Interviewer: The target is a DUF2917 domain-containing protein from Deltaproteobacteria bacterium ADurb.Bin510, possibly just one domain of it: MPEIELKRNQVLRLKPGRYQVHSGCLWLTVRGQDLILEAGASCRLKGPVLAQALSATRLSLRPAPGGLRRLSLRVG
The starting design is a nanobody, numbered sequentially along its chain: QVQLVESGGGLVQAGGSLRLSCAASGSTFSSYRIGWYRQAPGKERELVAAISSRGNVTYYADSVKGRFTISRDNAKNTVYLQMNSLKPEDTAVYYCAALSYYTTQLYWGQGTQVTVSS

Here is the predicted structure of the unmutated complex.
């Protein structure tokens, strides 16, 4: 299970995929759209998204499960 | 590039208030998420409050919730941090920083000192 660890204030561009936040706090930004994810939250990213870890954050990229509805920001 | 200048710092007694300003010049201020950070001597720079480019999403560190308010005026290219009920633990250099959708780099101001005496 690939787990991604981010240091506080770390900024990166997340690739498309389904993400689950295990601990910490993550701010996702795309033009005019912002979403804050805390531990236990998940999202599906359709395109690359700017992300900042607001605290030390652990998240994982998961395979897209069949039948799940889209719950995340759309990125052009 | 965006250039940021902080102002409004100073010496204040515990329980008092200050309002910090972050004035931006250069490129498209309205496309940046702006954060206020602070750094006390010997400590890491920590995010205190942040506001989305449109101003509709805000974040506050637990240590300042209910006491600090971030706001922005995109017509004036300025972000504010209203700091109420100040404590000695709030003593630090306060920096504003800009983050855009198109970069992974934060652009920093030079900072303004806030000192809260007991």
How does it sit?

Designer: Its CDR1 and CDR2 gather around the target's W27, with CDR2 also reaching D34 and I36. CDR3 lies against the target's V11, L12, R13, T29 and L50, while framework residues meet the target's R8, Q52 and L54. Every structure and binding effect here is predicted by computation, not measured in a laboratory.

Interviewer: Each round changes the parent, meaning the best design so far, and swaps always name binder residues. What about R54L+L99N+Y101S? R54 hydrogen-bonds to the backbone of the target's G32, L99 rests on its V11 and L50, and Y101 meets its T29 and P48 backbone.

Designer: That is a predicted loss. The variant has no reliable placement on the target. Three contacting side chains change together, so none can be singled out.

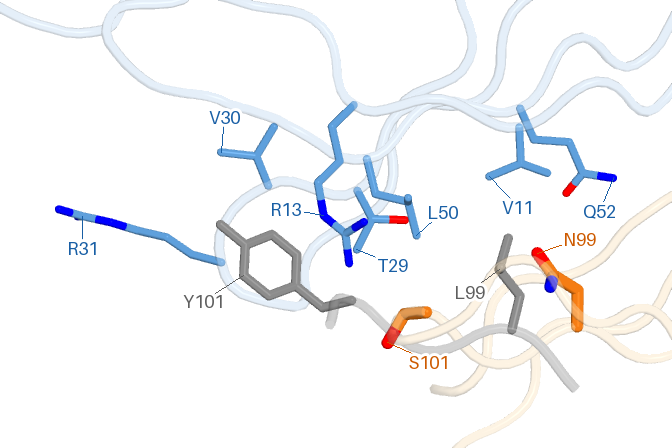
Y101S and L99N are shown near the target's V11, T29 and L50, with old side chains gray, new ones orange and target residues blue. Throughout, dashed lines are the polar contacts of just the one model drawn; a bond that most other predictions lack is treated as absent in the text.

Interviewer: And T103S? That CDR3 threonine only grazes the target's R13 and L50.

Designer: The swap is computed to be favorable and joins the parent. Serine lacks threonine's methyl group and brushes the same residues, plus the target's V11. Such faint contacts don't explain the result.

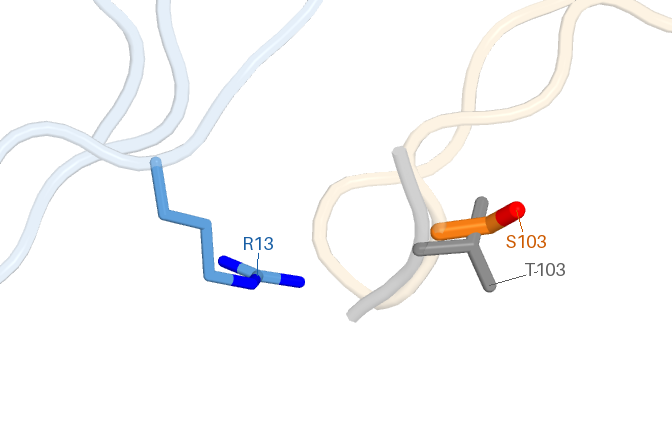
T103S is shown beside the target's R13.

Interviewer: What about R33K+S100T+L106Y? R33 lies on the target's W27 and hydrogen-bonds to its Q52. S100 skims its L50, and L106 skims its N9 and Q52.

Designer: Together they give a predicted gain, and all three carry forward. K33 stays on W27 and bonds to both Q52 and the target's T29. Y106 bonds to the N9 backbone and settles against the target's V11, while T100 remains peripheral. Binder Y101 also trades L50 for the target's R31. The added hydrogen bonds may help, though this round cannot divide the credit.

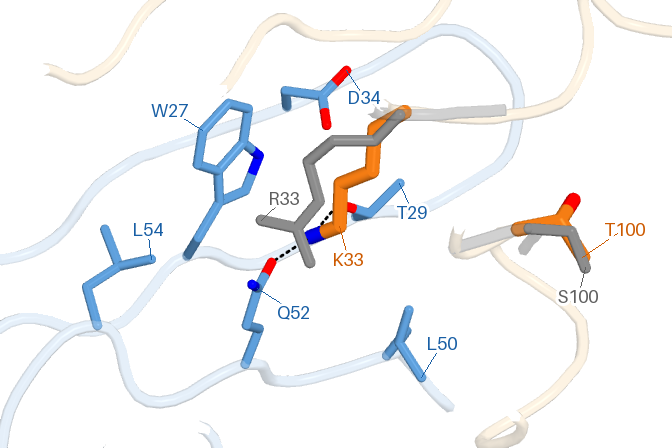
R33K and S100T are shown with the target's W27, T29, L50 and Q52.

Interviewer: Now K33R+R54T+Y101S. K33 holds the target's W27, T29 and Q52, and R54 its G32. Y101 covers the target's T29, V30 and R31, hydrogen-bonding to R31 and, through its own backbone, to R13.

Designer: The predicted loss is large. Arginine keeps lysine's contacts, but T54 has no stable partner and S101 hardly reaches the target. Shortening both probably leaves the target's loop at R31 and G32 unsupported.

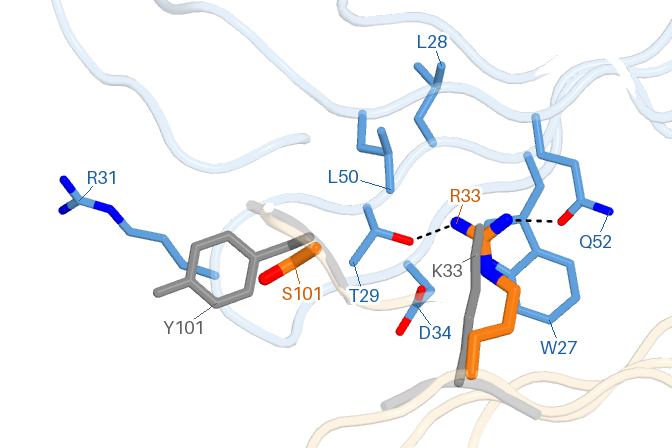
K33R and Y101S are shown with the target's W27, T29, R31 and Q52.

Interviewer: What does K33R do alone, at that site between the target's W27, T29 and Q52?

Designer: It is computed to be unfavorable. Arginine has the same partners, but binder E44 loses its salt bridge to the target's R8, and binder L99 leaves Q52. Perhaps the broader charged tip disturbs the surrounding fit.

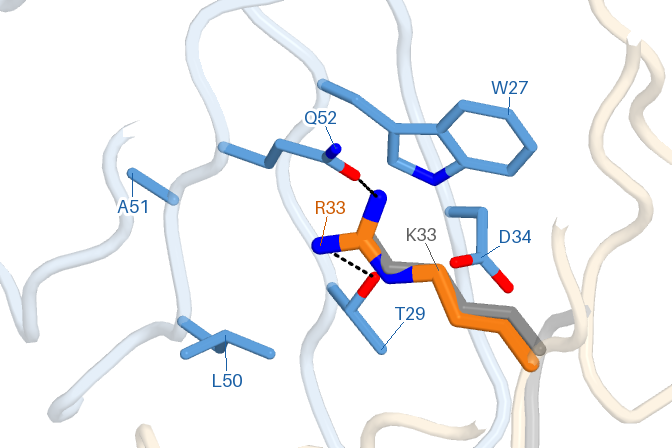
K33R is shown among the target's W27, T29 and Q52.

Interviewer: Take S52D+Y59M+L99Y. S52 sits against the target's D34, Y59 spans its W27, I36 and L54, and L99 touches its V11 and Q52.

Designer: A large predicted loss follows, with no dependable pose. An acid beside D34, a missing aromatic ring and extra bulk at position 99 are all possible causes.

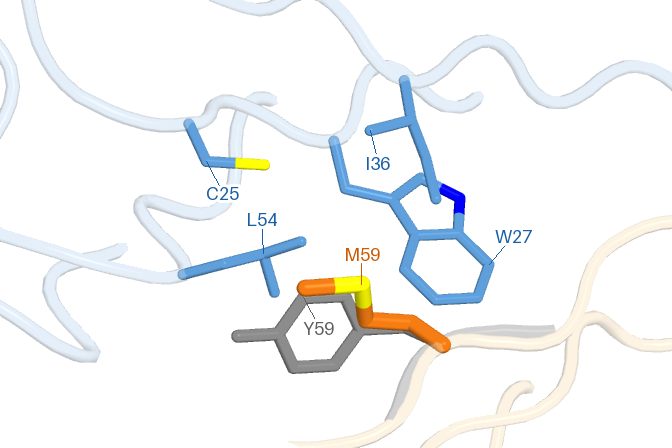
Y59M, with the variant laid onto the earlier pose, is shown near the target's W27, I36 and L54.

Interviewer: How about I51T+V57T+Y106L? I51 grazes the target's W27, V57 nestles against its W27, D34 and I36, and Y106 holds its N9 backbone and V11.

Designer: This set is computed to be strongly unfavorable. Both threonines keep the old contacts, but L106 makes no hydrogen bond and only skims the surface, and binder Y101 stops resting on the target's R31. Losing tyrosine's reach may matter, as may putting a hydroxyl against nonpolar W27 and I36.

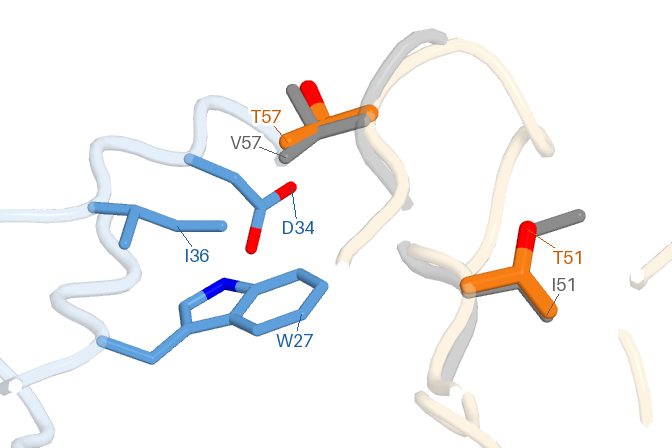
V57T and I51T are shown with the target's W27, D34 and I36.

Interviewer: And Y106V alone, replacing the tyrosine on the target's N9 and V11?

Designer: It brings a predicted loss. Valine scarcely touches V11 and has no polar group to offer N9. This suggests that the tyrosine itself contributes.

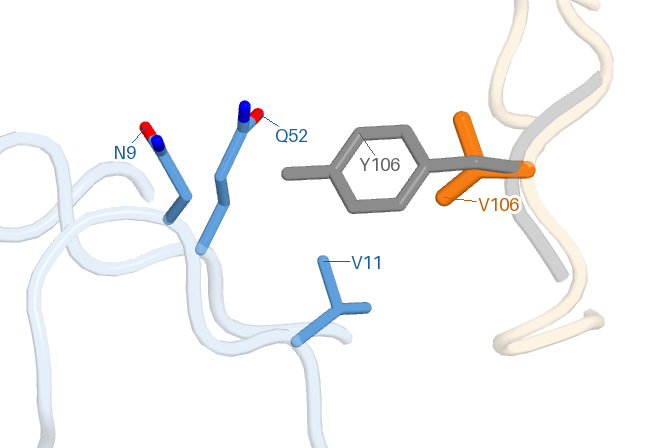
Y106V is shown with the target's N9, V11 and Q52.

Interviewer: What about T104W? The threonine lies along the target's V11 and L12.

Designer: Tryptophan is computed to be unfavorable. It lies on the target's R13 and L50 instead, and binder Y101 exchanges its backbone bond to R13 for one to the target's P48 backbone. The big ring seems to rearrange CDR3's contacts at a net cost.

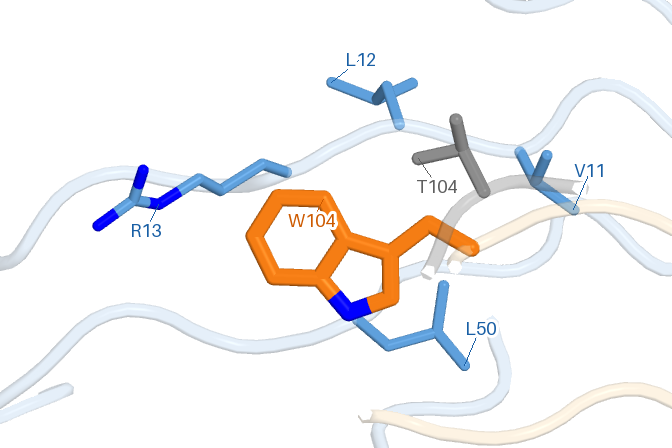
T104W is shown with the target's V11, L12, R13 and L50.

Interviewer: Consider I51T+S52G+Y101I. I51 brushes the target's W27, S52 meets its D34, and Y101 engages its R13 and T29 through R31.

Designer: They produce a large predicted loss. T51 remains marginal, and glycine hardly touches D34. I101 retains R13, T29 and some contact with R31, but gives up V30 and the hydrogen bond to R31. Both thinned patches could contribute.

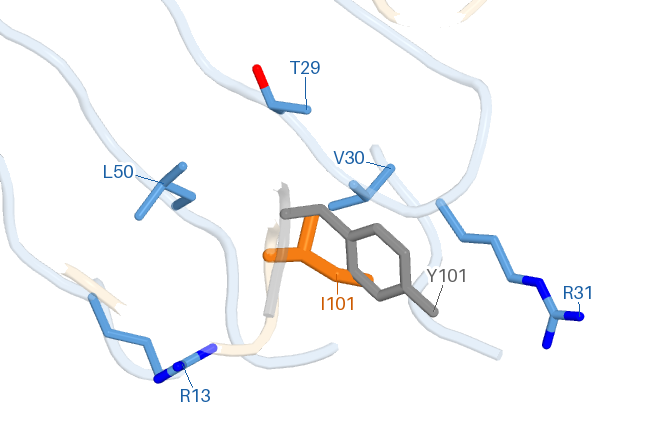
Y101I is shown with the target's R13, T29, V30 and R31.

Interviewer: Then I51F+S52H+S53H, all in CDR2? I51 is at the edge of the target's W27, S52 is on its D34, and S53 has no regular partner.

Designer: The trio is computed to be highly unfavorable. H52 reaches the target's T29 as well as D34, but F51 and H53 find no lasting contact. Binder V57 loses the target's I36, and binder Y101 its V30. Three added rings may distort the loop.

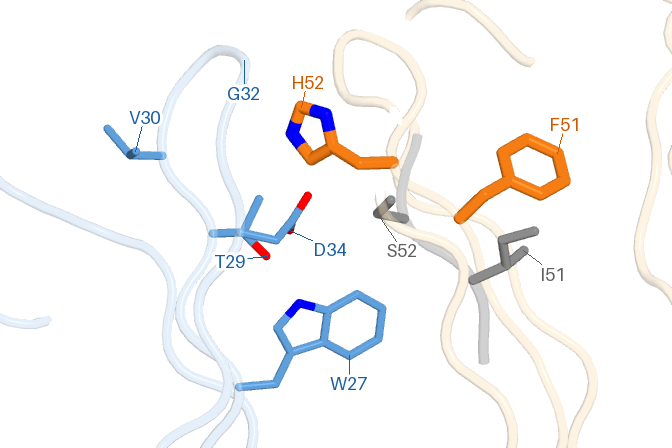
S52H and I51F are shown near the target's W27, T29 and D34.

Interviewer: What happens with K33L? The lysine lies on the target's W27 and bonds to its T29 and Q52.

Designer: There is a large predicted loss. Leucine touches W27 and the target's L54 but cannot make those hydrogen bonds, and the whole binder shifts. Binder Y37 loses its bond to Q52, and binder E44 its salt bridge. Lysine's polar tip probably helps fix the orientation.

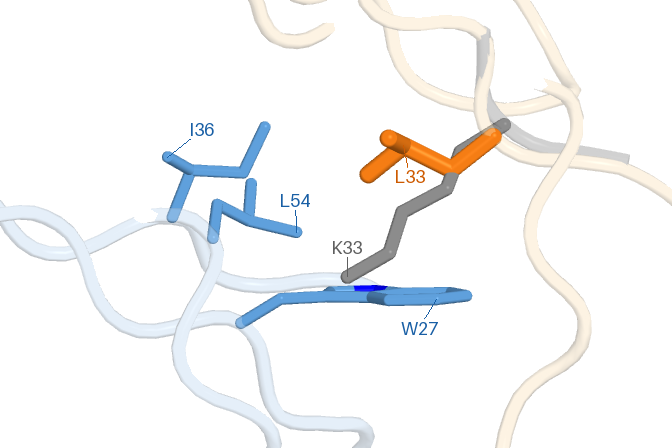
K33L, with the old binder laid onto the new pose, is shown near the target's W27, I36 and L54.

Interviewer: And Y101S by itself, where the ring covers the target's T29, V30 and R31?

Designer: That single swap is computed to be strongly unfavorable. Serine keeps only T29, and even binder K33 loses its bond to that residue. The tyrosine apparently both covers this patch and steadies neighboring contacts.

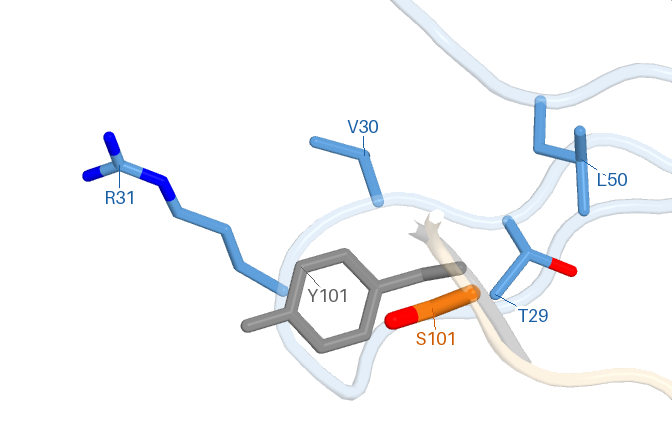
Y101S is shown with the target's T29, V30 and R31.

Interviewer: What about S52D alone? The serine rests against the target's D34.

Designer: The result is a predicted loss. Aspartate still touches D34, putting two negative charges close together, so repulsion is the likely reason.

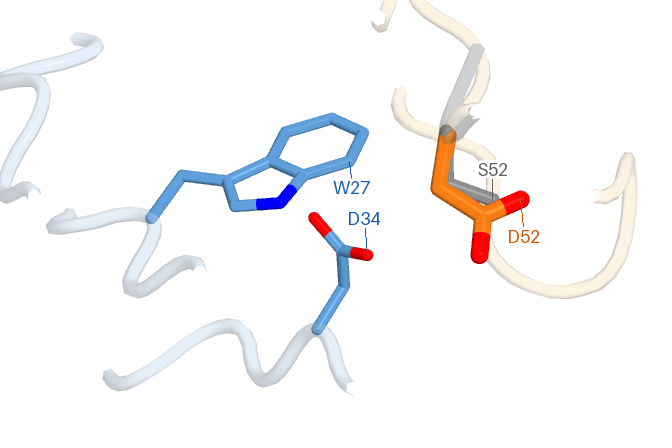
S52D is shown beside the target's W27 and D34.

Interviewer: How does K33Y+A50G+S52N fare? K33 bridges the target's W27, T29 and Q52, A50 sits on W27, and S52 adjoins the target's D34.

Designer: It is computed to be unfavorable. N52 gains a hydrogen bond to D34 and touches W27. However, Y33 lies on W27 and Q52 without lysine's bonds, glycine nearly loses W27, and binder Y106 stops bonding to the target's N9. The new bond seemingly cannot offset all that.

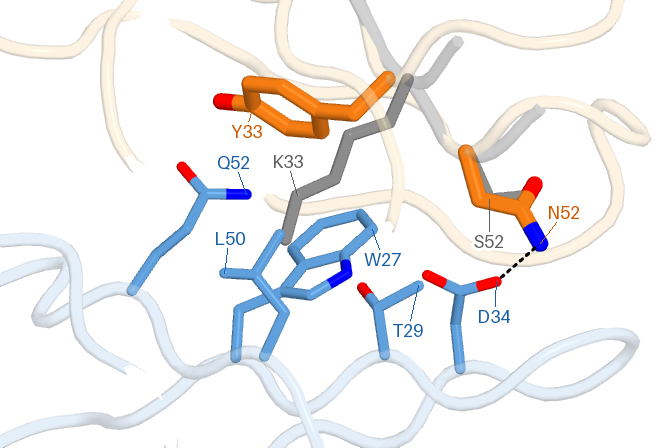
K33Y and S52N are shown with the target's W27, T29, D34 and Q52.

Interviewer: And Y106H? Tyrosine there bonds to the target's N9 backbone and leans on its V11.

Designer: Histidine gives a large predicted loss. It only brushes N9, V11 and the target's Q52, so the shorter ring probably cannot span the gap. The contacts don't explain why it fares worse than valine.

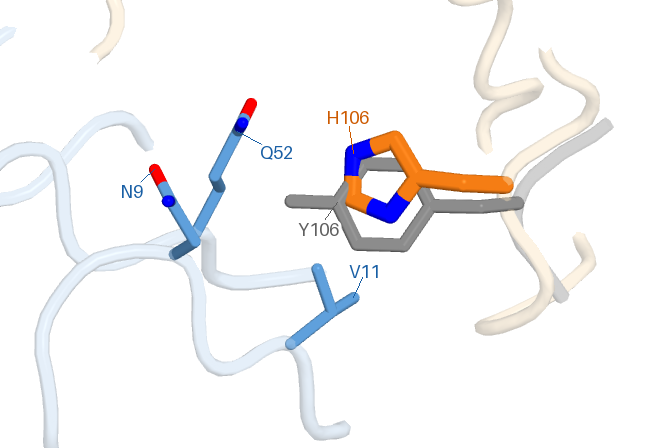
Y106H is shown with the target's N9, V11 and Q52.

Interviewer: Take R54K+T100L+Y101F. R54 bonds to the target's G32 backbone, T100 grazes its L50, and Y101 holds its R13 and T29 through R31.

Designer: These are computed to be highly unfavorable. K54 and L100 reproduce the old contacts. F101 stays on V30 and R31 but loses T29 and the bonds to R13 and R31. The missing hydroxyl is a suspect, though it isn't tested alone.

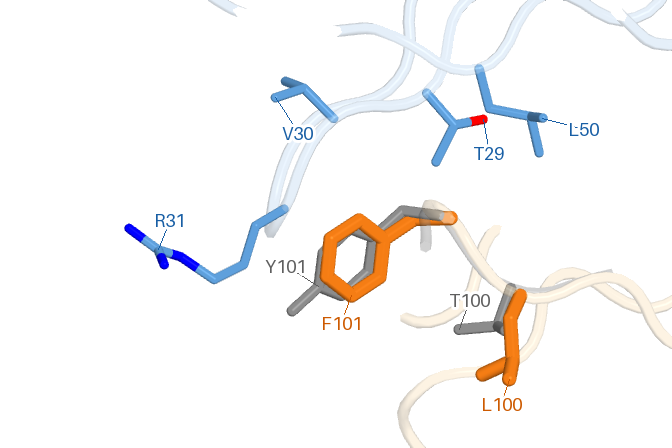
Y101F and T100L are shown with the target's T29, V30, R31 and L50.

Interviewer: What about I51V+V57Y+S103Y? I51 skims the target's W27, V57 fits against its W27, D34 and I36, and S103 skims its R13 and L50.

Designer: The outcome is a large predicted loss. V51 and Y103 remain marginal, Y57 keeps only D34, and binder Y101 leaves the target's T29. Tyrosine may be too big for valine's niche against W27 and I36.

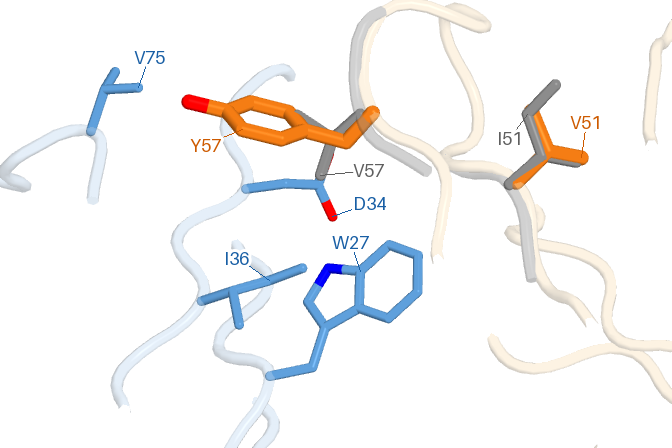
V57Y and I51V are shown with the target's W27, D34 and I36.

Interviewer: And S52V+Y101F+Y106Q? S52 touches the target's D34, Y101 its R13 and T29 through R31, and Y106 its N9 and V11.

Designer: The combination is computed to be strongly unfavorable, and no trustworthy pose emerges. Replacing both hydrogen-bonding tyrosines could account for it, but valine's share is unknown.

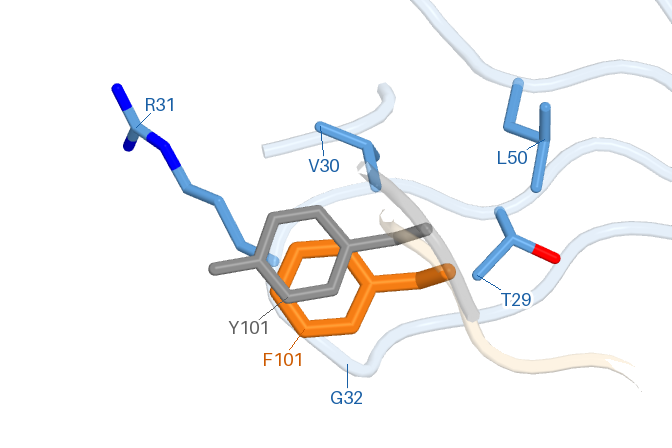
Y101F is shown near the target's T29, V30 and R31.

Interviewer: Which design comes out best overall?

Designer: The one carrying R33K+S100T+T103S+L106Y. It is a large predicted gain over the start, with moderate confidence in the modelled interface. Its sequence is: QVQLVESGGGLVQAGGSLRLSCAASGSTFSSYKIGWYRQAPGKERELVAAISSRGNVTYYADSVKGRFTISRDNAKNTVYLQMNSLKPEDTAVYYCAALTYYSTQYYWGQGTQVTVSS

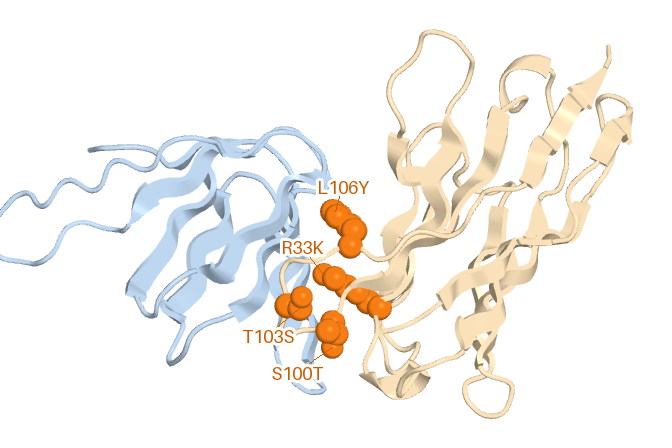
The final complex is shown with the target pale blue, the binder pale orange and side chains that differ from the start as orange spheres.

Interviewer: So what does this target want from a binder?

Designer: The predictions favor lysine at binder position 33, lying on the target's W27 and bonding to its T29 and Q52. They also favor two CDR3 tyrosines that combine a broad ring with hydrogen bonding: Y101 at the target's T29 through R31, and Y106 at its N9 and V11. Single swaps support all three choices, as well as small residues at binder positions 103 and 104.

Binder A50, V57 and Y59 surround the target's W27, R54 holds its G32, and L99 covers its V11, but these change only in combinations, so their individual worth is less certain. The predictions discourage an acid at binder position 52 facing the target's D34, leucine or arginine at 33, tryptophan at 104, and shorter side chains in place of either CDR3 tyrosine.